Biochemist: The target is a bacterial RapZ C-terminal domain-containing protein, with this sequence: MKQQITKLVAPESGPEKLSISIISFGFRNGIPPEADIVMDVRFLPNPYFIPGMRDKTGLDREVREFVSQQEPSRTFMKHFVNLLHFLIPQYQAEGKTYLSIAIGCTGGQHRSVSISCLLQEKLKADGCQVQLVHRDIPLGKGASGT

The starting binder is: MREELRRVVREAKEEADRMGLSYLKAAVYIYQAGVRAILSAGMEPFFTEEGSNELMRMIERVL

Structural biologist: Every structure and outcome here is predicted, and none rests on a binding measurement.

Biochemist: The first design changes the binder's L to I at position 24 and E to K at position 60. L24, in helix 2, rests against the target's L87, Q90 and Y91, and E60, in helix 3, against its F86. Would binding get stronger?

Structural biologist: No, it is predicted to weaken. K60 still meets F86, while I24 keeps L87 and Y91 but loses Q90. Isoleucine's earlier branching may fit less well, though this pair alone cannot assign blame.

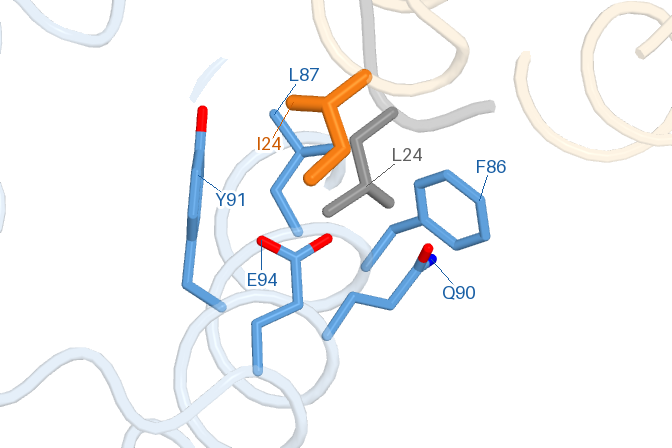
L to I at position 24 near the target's L87, Q90 and Y91, with the old side chain gray, the new one orange and target residues blue. Each close-up shows one of several predicted models, with close polar atoms joined by dashes; a bond that most other predictions lack is treated as absent in the text.

Biochemist: Take S to E at position 52, in helix 3. The serine touches the target's K78 and H79 and hydrogen-bonds to N82. How does binding change?

Structural biologist: Predicted binding erodes sharply, and no reliable bound arrangement emerges. Glutamate is probably too long for this snug polar site, even with a lysine nearby.

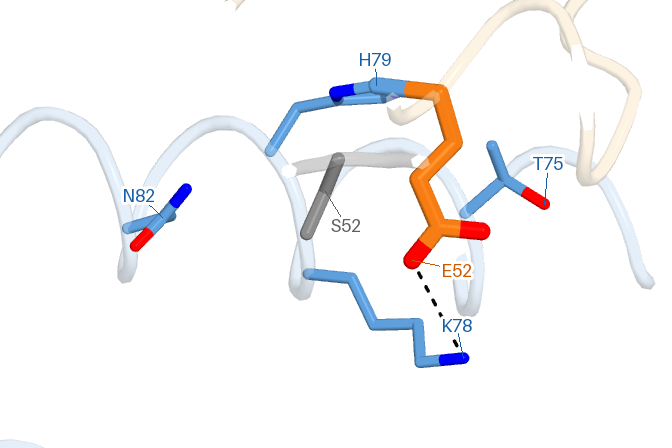
S to E at position 52, with the target's K78, H79 and N82.

Biochemist: What about G to A at position 51 with E to Q at position 60? G51 only grazes the target's H79, and E60 lies against its F86. Is affinity gained or lost?

Structural biologist: A great deal is lost in the prediction, which cannot place the binder with confidence. An added methyl might crowd the approach to H79, but the mutations' effects cannot be separated.

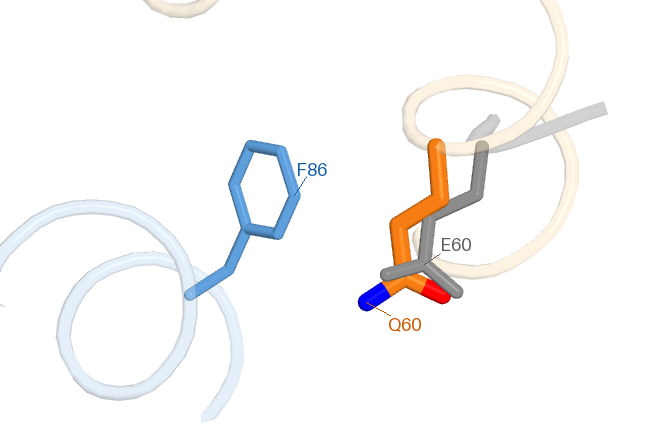
E to Q at position 60, with the target's F86.

Biochemist: With only E to K at position 60, where the glutamate contacts the target's F86, does the binder hold more tightly?

Structural biologist: Yes, it is predicted to, and this becomes the working design. K60 also contacts F86. Its longer hydrocarbon stretch may suit the ring better, or shedding the negative charge may help. This also points to I24 as the liability in the first design.

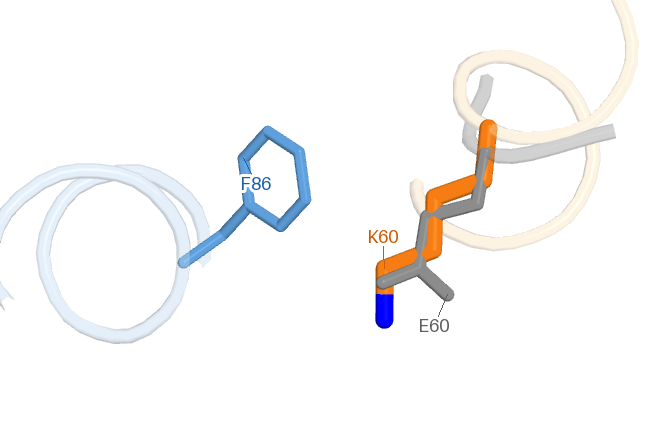
E to K at position 60, beside the target's F86.

Biochemist: Now K to R at position 13, in helix 1, where the lysine makes no lasting target contact. Is binding lost?

Structural biologist: No, predicted binding is preserved. Arginine keeps the charge and likewise stays off the target, which probably explains it. The working design retains K13.

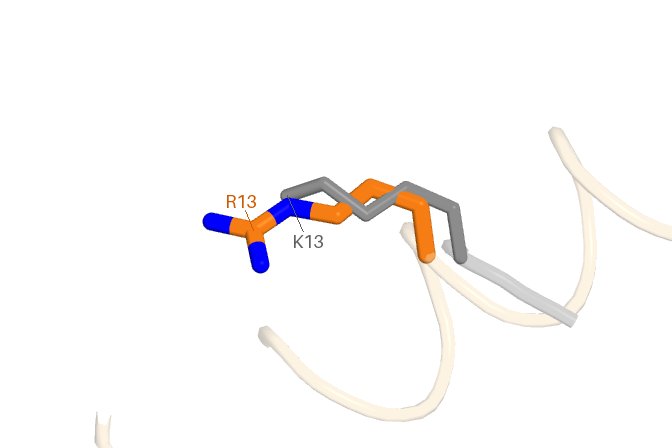
K to R at position 13, with no target residue near enough to draw.

Biochemist: L55, in helix 3, leans on the target's H79. Would L to F at position 55 strengthen binding?

Structural biologist: No, it is expected to stay about the same. F55 still meets H79, and the binder's M56 picks up contact with the target's N82. There seems to be room for a ring but no reward, so L55 stays.

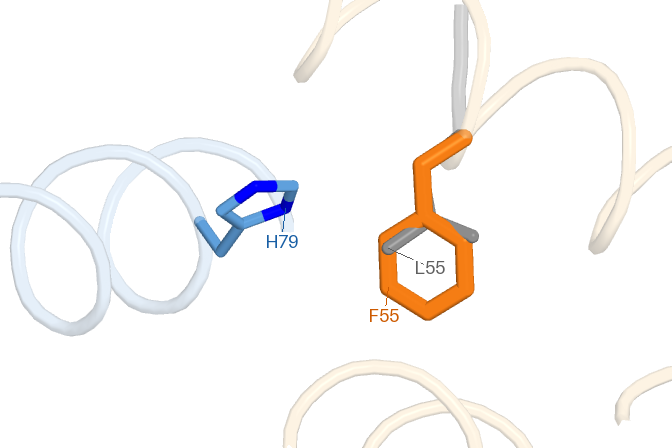
L to F at position 55, with the target's H79.

Biochemist: What does A to Q at position 41 do? That alanine, in helix 2, has no regular contact with the target.

Structural biologist: It erodes predicted binding, so A41 remains. Glutamine makes no regular contact either, leaving the result unexplained by the interface.

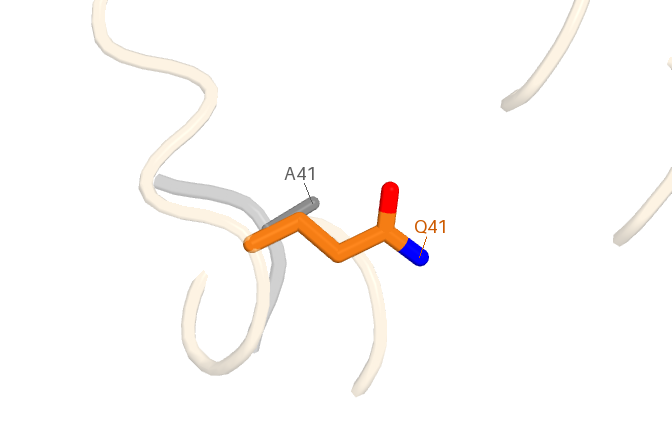
A to Q at position 41, with no target residue close enough to show.

Biochemist: Consider L to Q at position 24 with R to E at position 61. L24 touches the target's L87, Q90 and Y91, while R61, in helix 3, has no stable contact. Does affinity rise or fall?

Structural biologist: Computed affinity falls. Q24 keeps L87 and Y91 and hydrogen-bonds to the target's E94, but lets go of Q90. An amide may suit this largely greasy patch poorly, although the charge reversal at 61 could contribute.

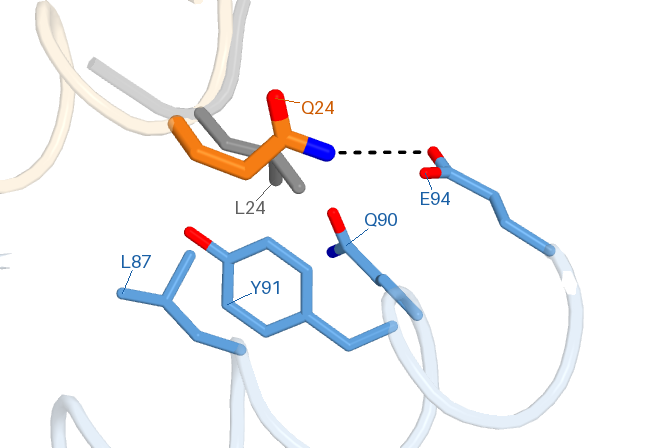
L to Q at position 24, with the target's L87, Q90, Y91 and E94.

Biochemist: And Y in place of that same leucine: does L to Y at position 24 bind more tightly?

Structural biologist: No, far less tightly, by prediction. Y24 keeps the target's L87, Q90 and Y91 and reaches E94 with a hydrogen bond, but the binder's Y23 comes away from the target's F86. The bulky ring may displace its neighbor, so extra local contacts need not mean a better fit.

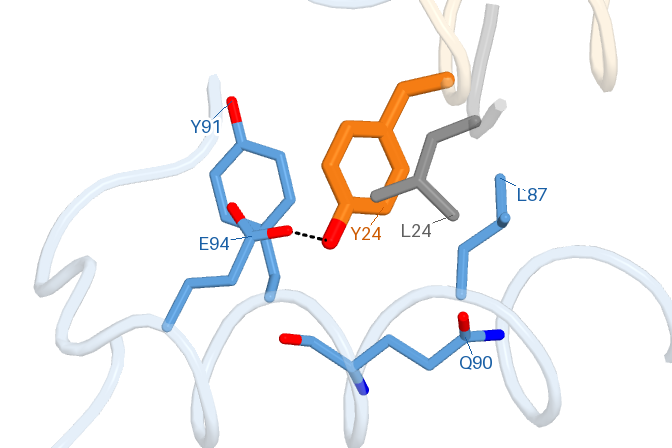
L to Y at position 24, with the target's L87, Q90, Y91 and E94.

Biochemist: E49, in helix 3, just brushes the target's K78. Is binding lost with E to Y at position 49?

Structural biologist: Yes, modelled binding declines, even though Y49 settles against K78. Perhaps that contact cannot replace the glutamate's attraction to the positive lysine.

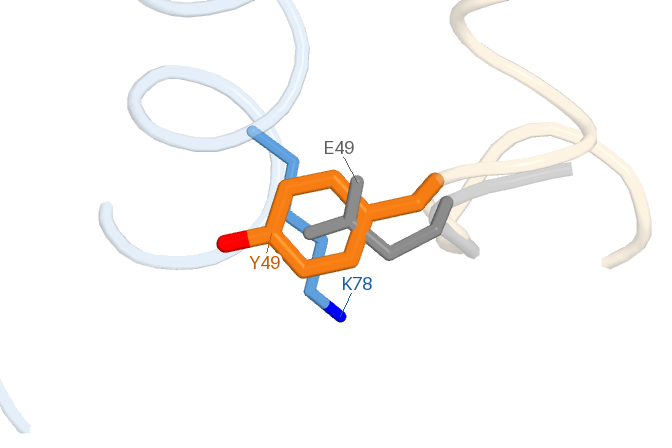
E to Y at position 49, with the target's K78.

Biochemist: Suppose the binder carries K to H at position 25 and F to Y at position 46. K25, in helix 2, skims the target's D36, and F46, in a loop, makes a backbone hydrogen bond to its H79. Would binding strengthen?

Structural biologist: No, the prediction is weaker binding. Both contacts persist, so they don't explain it. Histidine may attract D36 less than lysine does, but neither mutation appears alone.

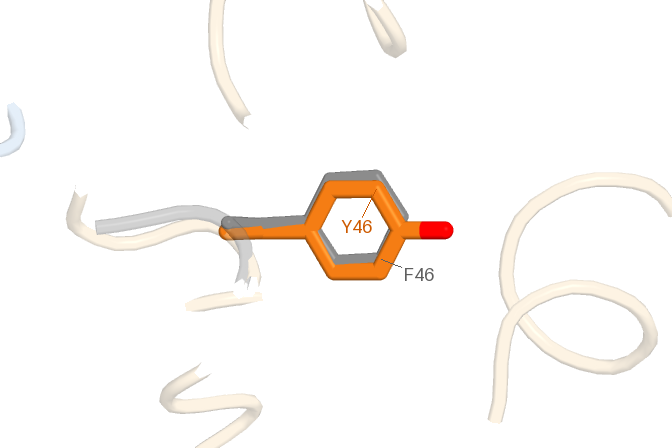
F to Y at position 46, with no target residue near enough to draw.

Biochemist: How about Q to I at position 32 with F to L at position 46? Q32, in helix 2, touches the target's M39 and hydrogen-bonds to its V38 backbone. F46 has that backbone bond to H79.

Structural biologist: Predicted binding erodes severely, with no dependable placement on the target. Isoleucine cannot make glutamine's side-chain hydrogen bond, and leucine might support the loop less well. Either could be responsible.

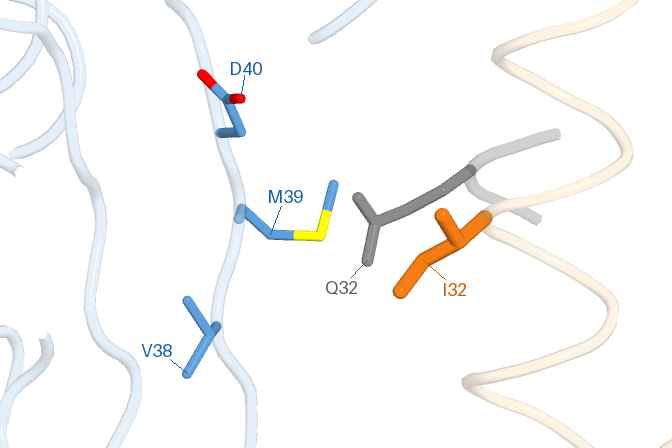
Q to I at position 32, with the target's V38, M39 and D40.

Biochemist: Next come F to W at position 47 and L to Y at position 63, both in loops. F47 lies on the target's E71 and T75, with a backbone hydrogen bond to K78, and L63 touches its F86. Does the variant gain or lose affinity?

Structural biologist: It loses heavily in the prediction, and its position on the target is uncertain. Both side chains grow, so crowding at either site is plausible.

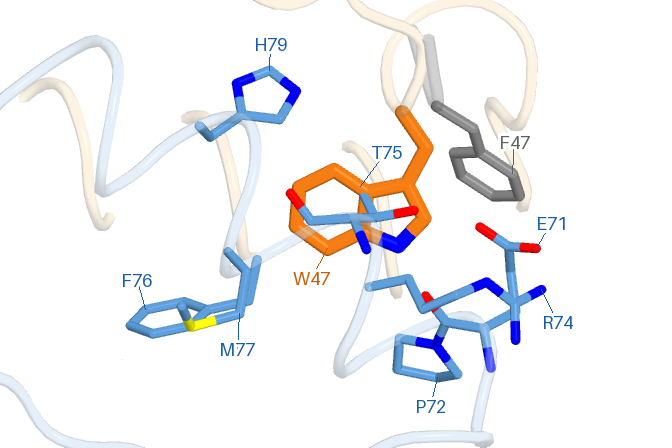
F to W at position 47, laid onto the earlier design's pose, with target residues including E71, P72, T75 and H79.

Biochemist: Does E to P at position 49, replacing the glutamate that brushes the target's K78, give tighter binding?

Structural biologist: No, it is expected to be much weaker, although P49 does contact K78. Like tyrosine, proline removes the negative charge, and it may also constrain the backbone awkwardly where helix 3 begins.

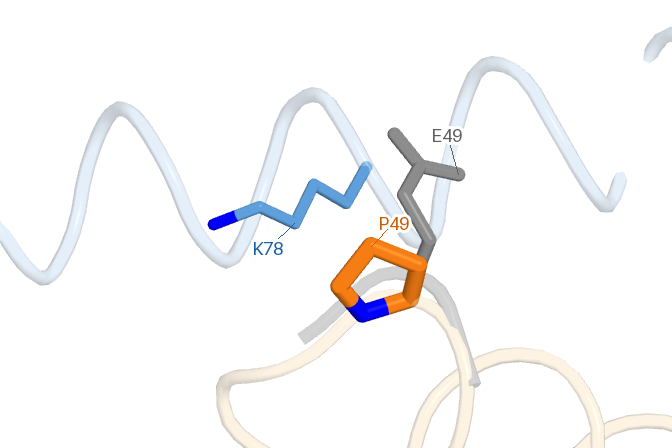
E to P at position 49, with the target's K78.

Biochemist: Is binding lost with L to N at position 24, at the target's L87, Q90 and Y91 patch?

Structural biologist: Yes, predicted binding declines. Like glutamine, N24 keeps L87 and Y91, loses Q90 and hydrogen-bonds to the target's E94. That bond apparently does not make up for leucine's shape and hydrophobicity.

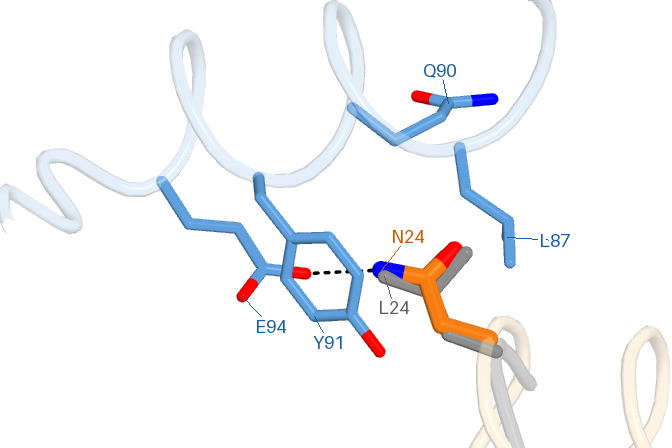
L to N at position 24, with the target's L87, Q90, Y91 and E94.

Biochemist: The working design's K60 rests on the target's F86. Would K to I at position 60 strengthen binding?

Structural biologist: No, computed binding stays about level, so K60 is kept. I60 also meets F86, suggesting that hydrocarbon against the ring matters more than a positive charge.

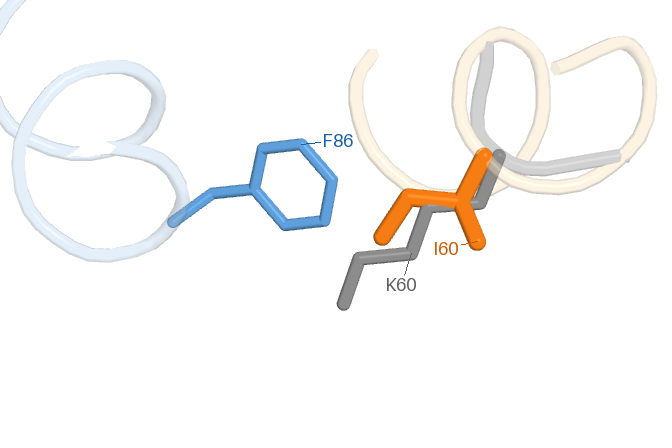
K to I at position 60, with the target's F86.

Biochemist: What does K to P at position 60 do, at that same contact?

Structural biologist: It greatly erodes predicted binding, leaving no trustworthy complex. Proline lacks the backbone NH that a helix needs and probably distorts the end of helix 3.

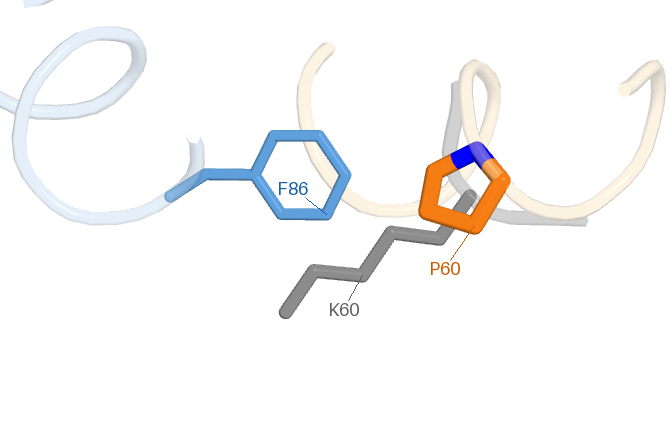
K to P at position 60, with the target's F86.

Biochemist: Take Y to F at position 31 with F to Y at position 47. Y31, in helix 2, sits among the target's M39, H79, F80 and L83 and hydrogen-bonds to the backbone of its F76 and F80. F47 contacts the target's E71, T75 and K78. Is affinity gained or lost?

Structural biologist: The predicted gain is large, and this becomes the working design. F31 keeps the same packing without those hydrogen bonds, Y47 keeps the old contacts, and the binder's M56 gains the target's N82. The mostly hydrophobic pocket may prefer a ring without a hydroxyl, while the more polar surroundings of 47 may welcome one. Neither mutation can claim the credit alone.

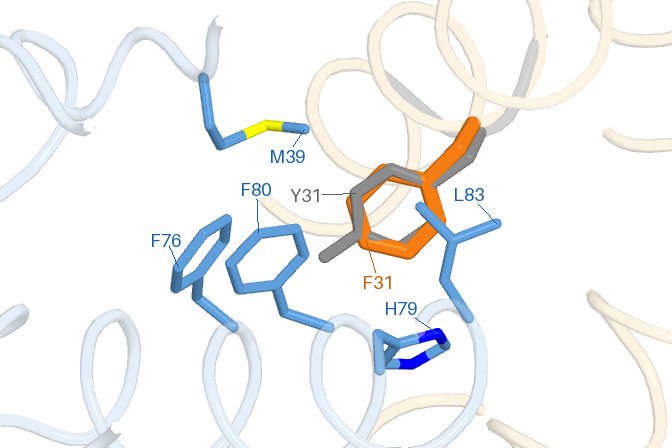
Y to F at position 31, with the target's M39, F76, H79, F80 and L83.

Biochemist: Does F to L at position 31 with L to N at position 55 bind more tightly? F31 fills that pocket, and L55 leans on the target's H79.

Structural biologist: No, predicted binding is far weaker, with no convincing bound structure. Leucine may underfill the pocket, and asparagine offers H79 less nonpolar surface, but their shares are unknown.

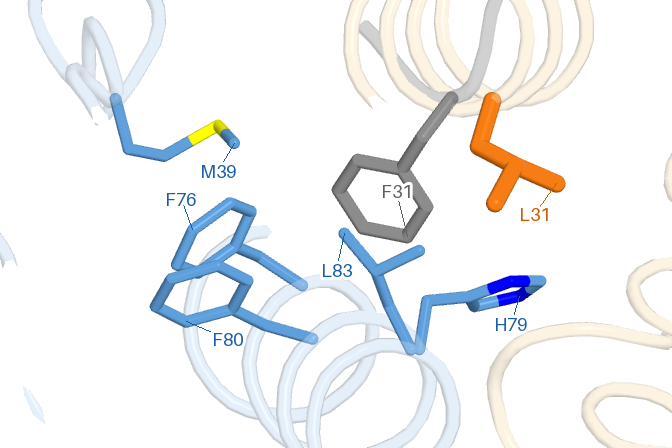
F to L at position 31, laid onto the earlier design's pose, with the target's M39, F76, H79, F80 and L83.

Biochemist: Which design is best overall?

Structural biologist: The one carrying Y to F at position 31, F to Y at position 47 and E to K at position 60. It has a confidently modelled interface and is predicted to bind far better than the start. Its sequence is: MREELRRVVREAKEEADRMGLSYLKAAVYIFQAGVRAILSAGMEPFYTEEGSNELMRMIKRVL

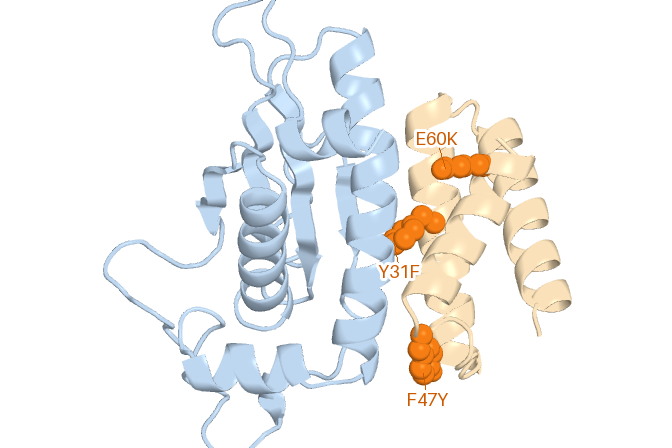
The whole final complex, with the target pale blue, the binder pale orange and the side chains that differ from the start as orange spheres.

Biochemist: So what does this target want from a binder?

Structural biologist: The predictions favor well-fitted hydrophobic side chains along the target's helical face. On the binder, that means leucine at 24 against L87, Q90 and Y91, and phenylalanine at 31 against M39, H79, F80 and L83, paired with tyrosine at 47 by E71 and T75. Position 55 accepts leucine or phenylalanine against H79. Position 60 suits lysine or isoleucine, joining the binder's Y23, M56 and L63 around the target's F86. The binder's V28, V35 and L39 add further packing.

For polar contacts, they favor keeping the binder's small S52, which joins N53 in bonding to the target's N82, and its E49 near the target's K78. The best design also retains the binder's K25 and Q32, which bond to the target's backbone at D36 and V38.

They disfavor a long acidic side chain at 52, proline at 49 or 60, and bulky or polar replacements at 24, even those that add a hydrogen bond.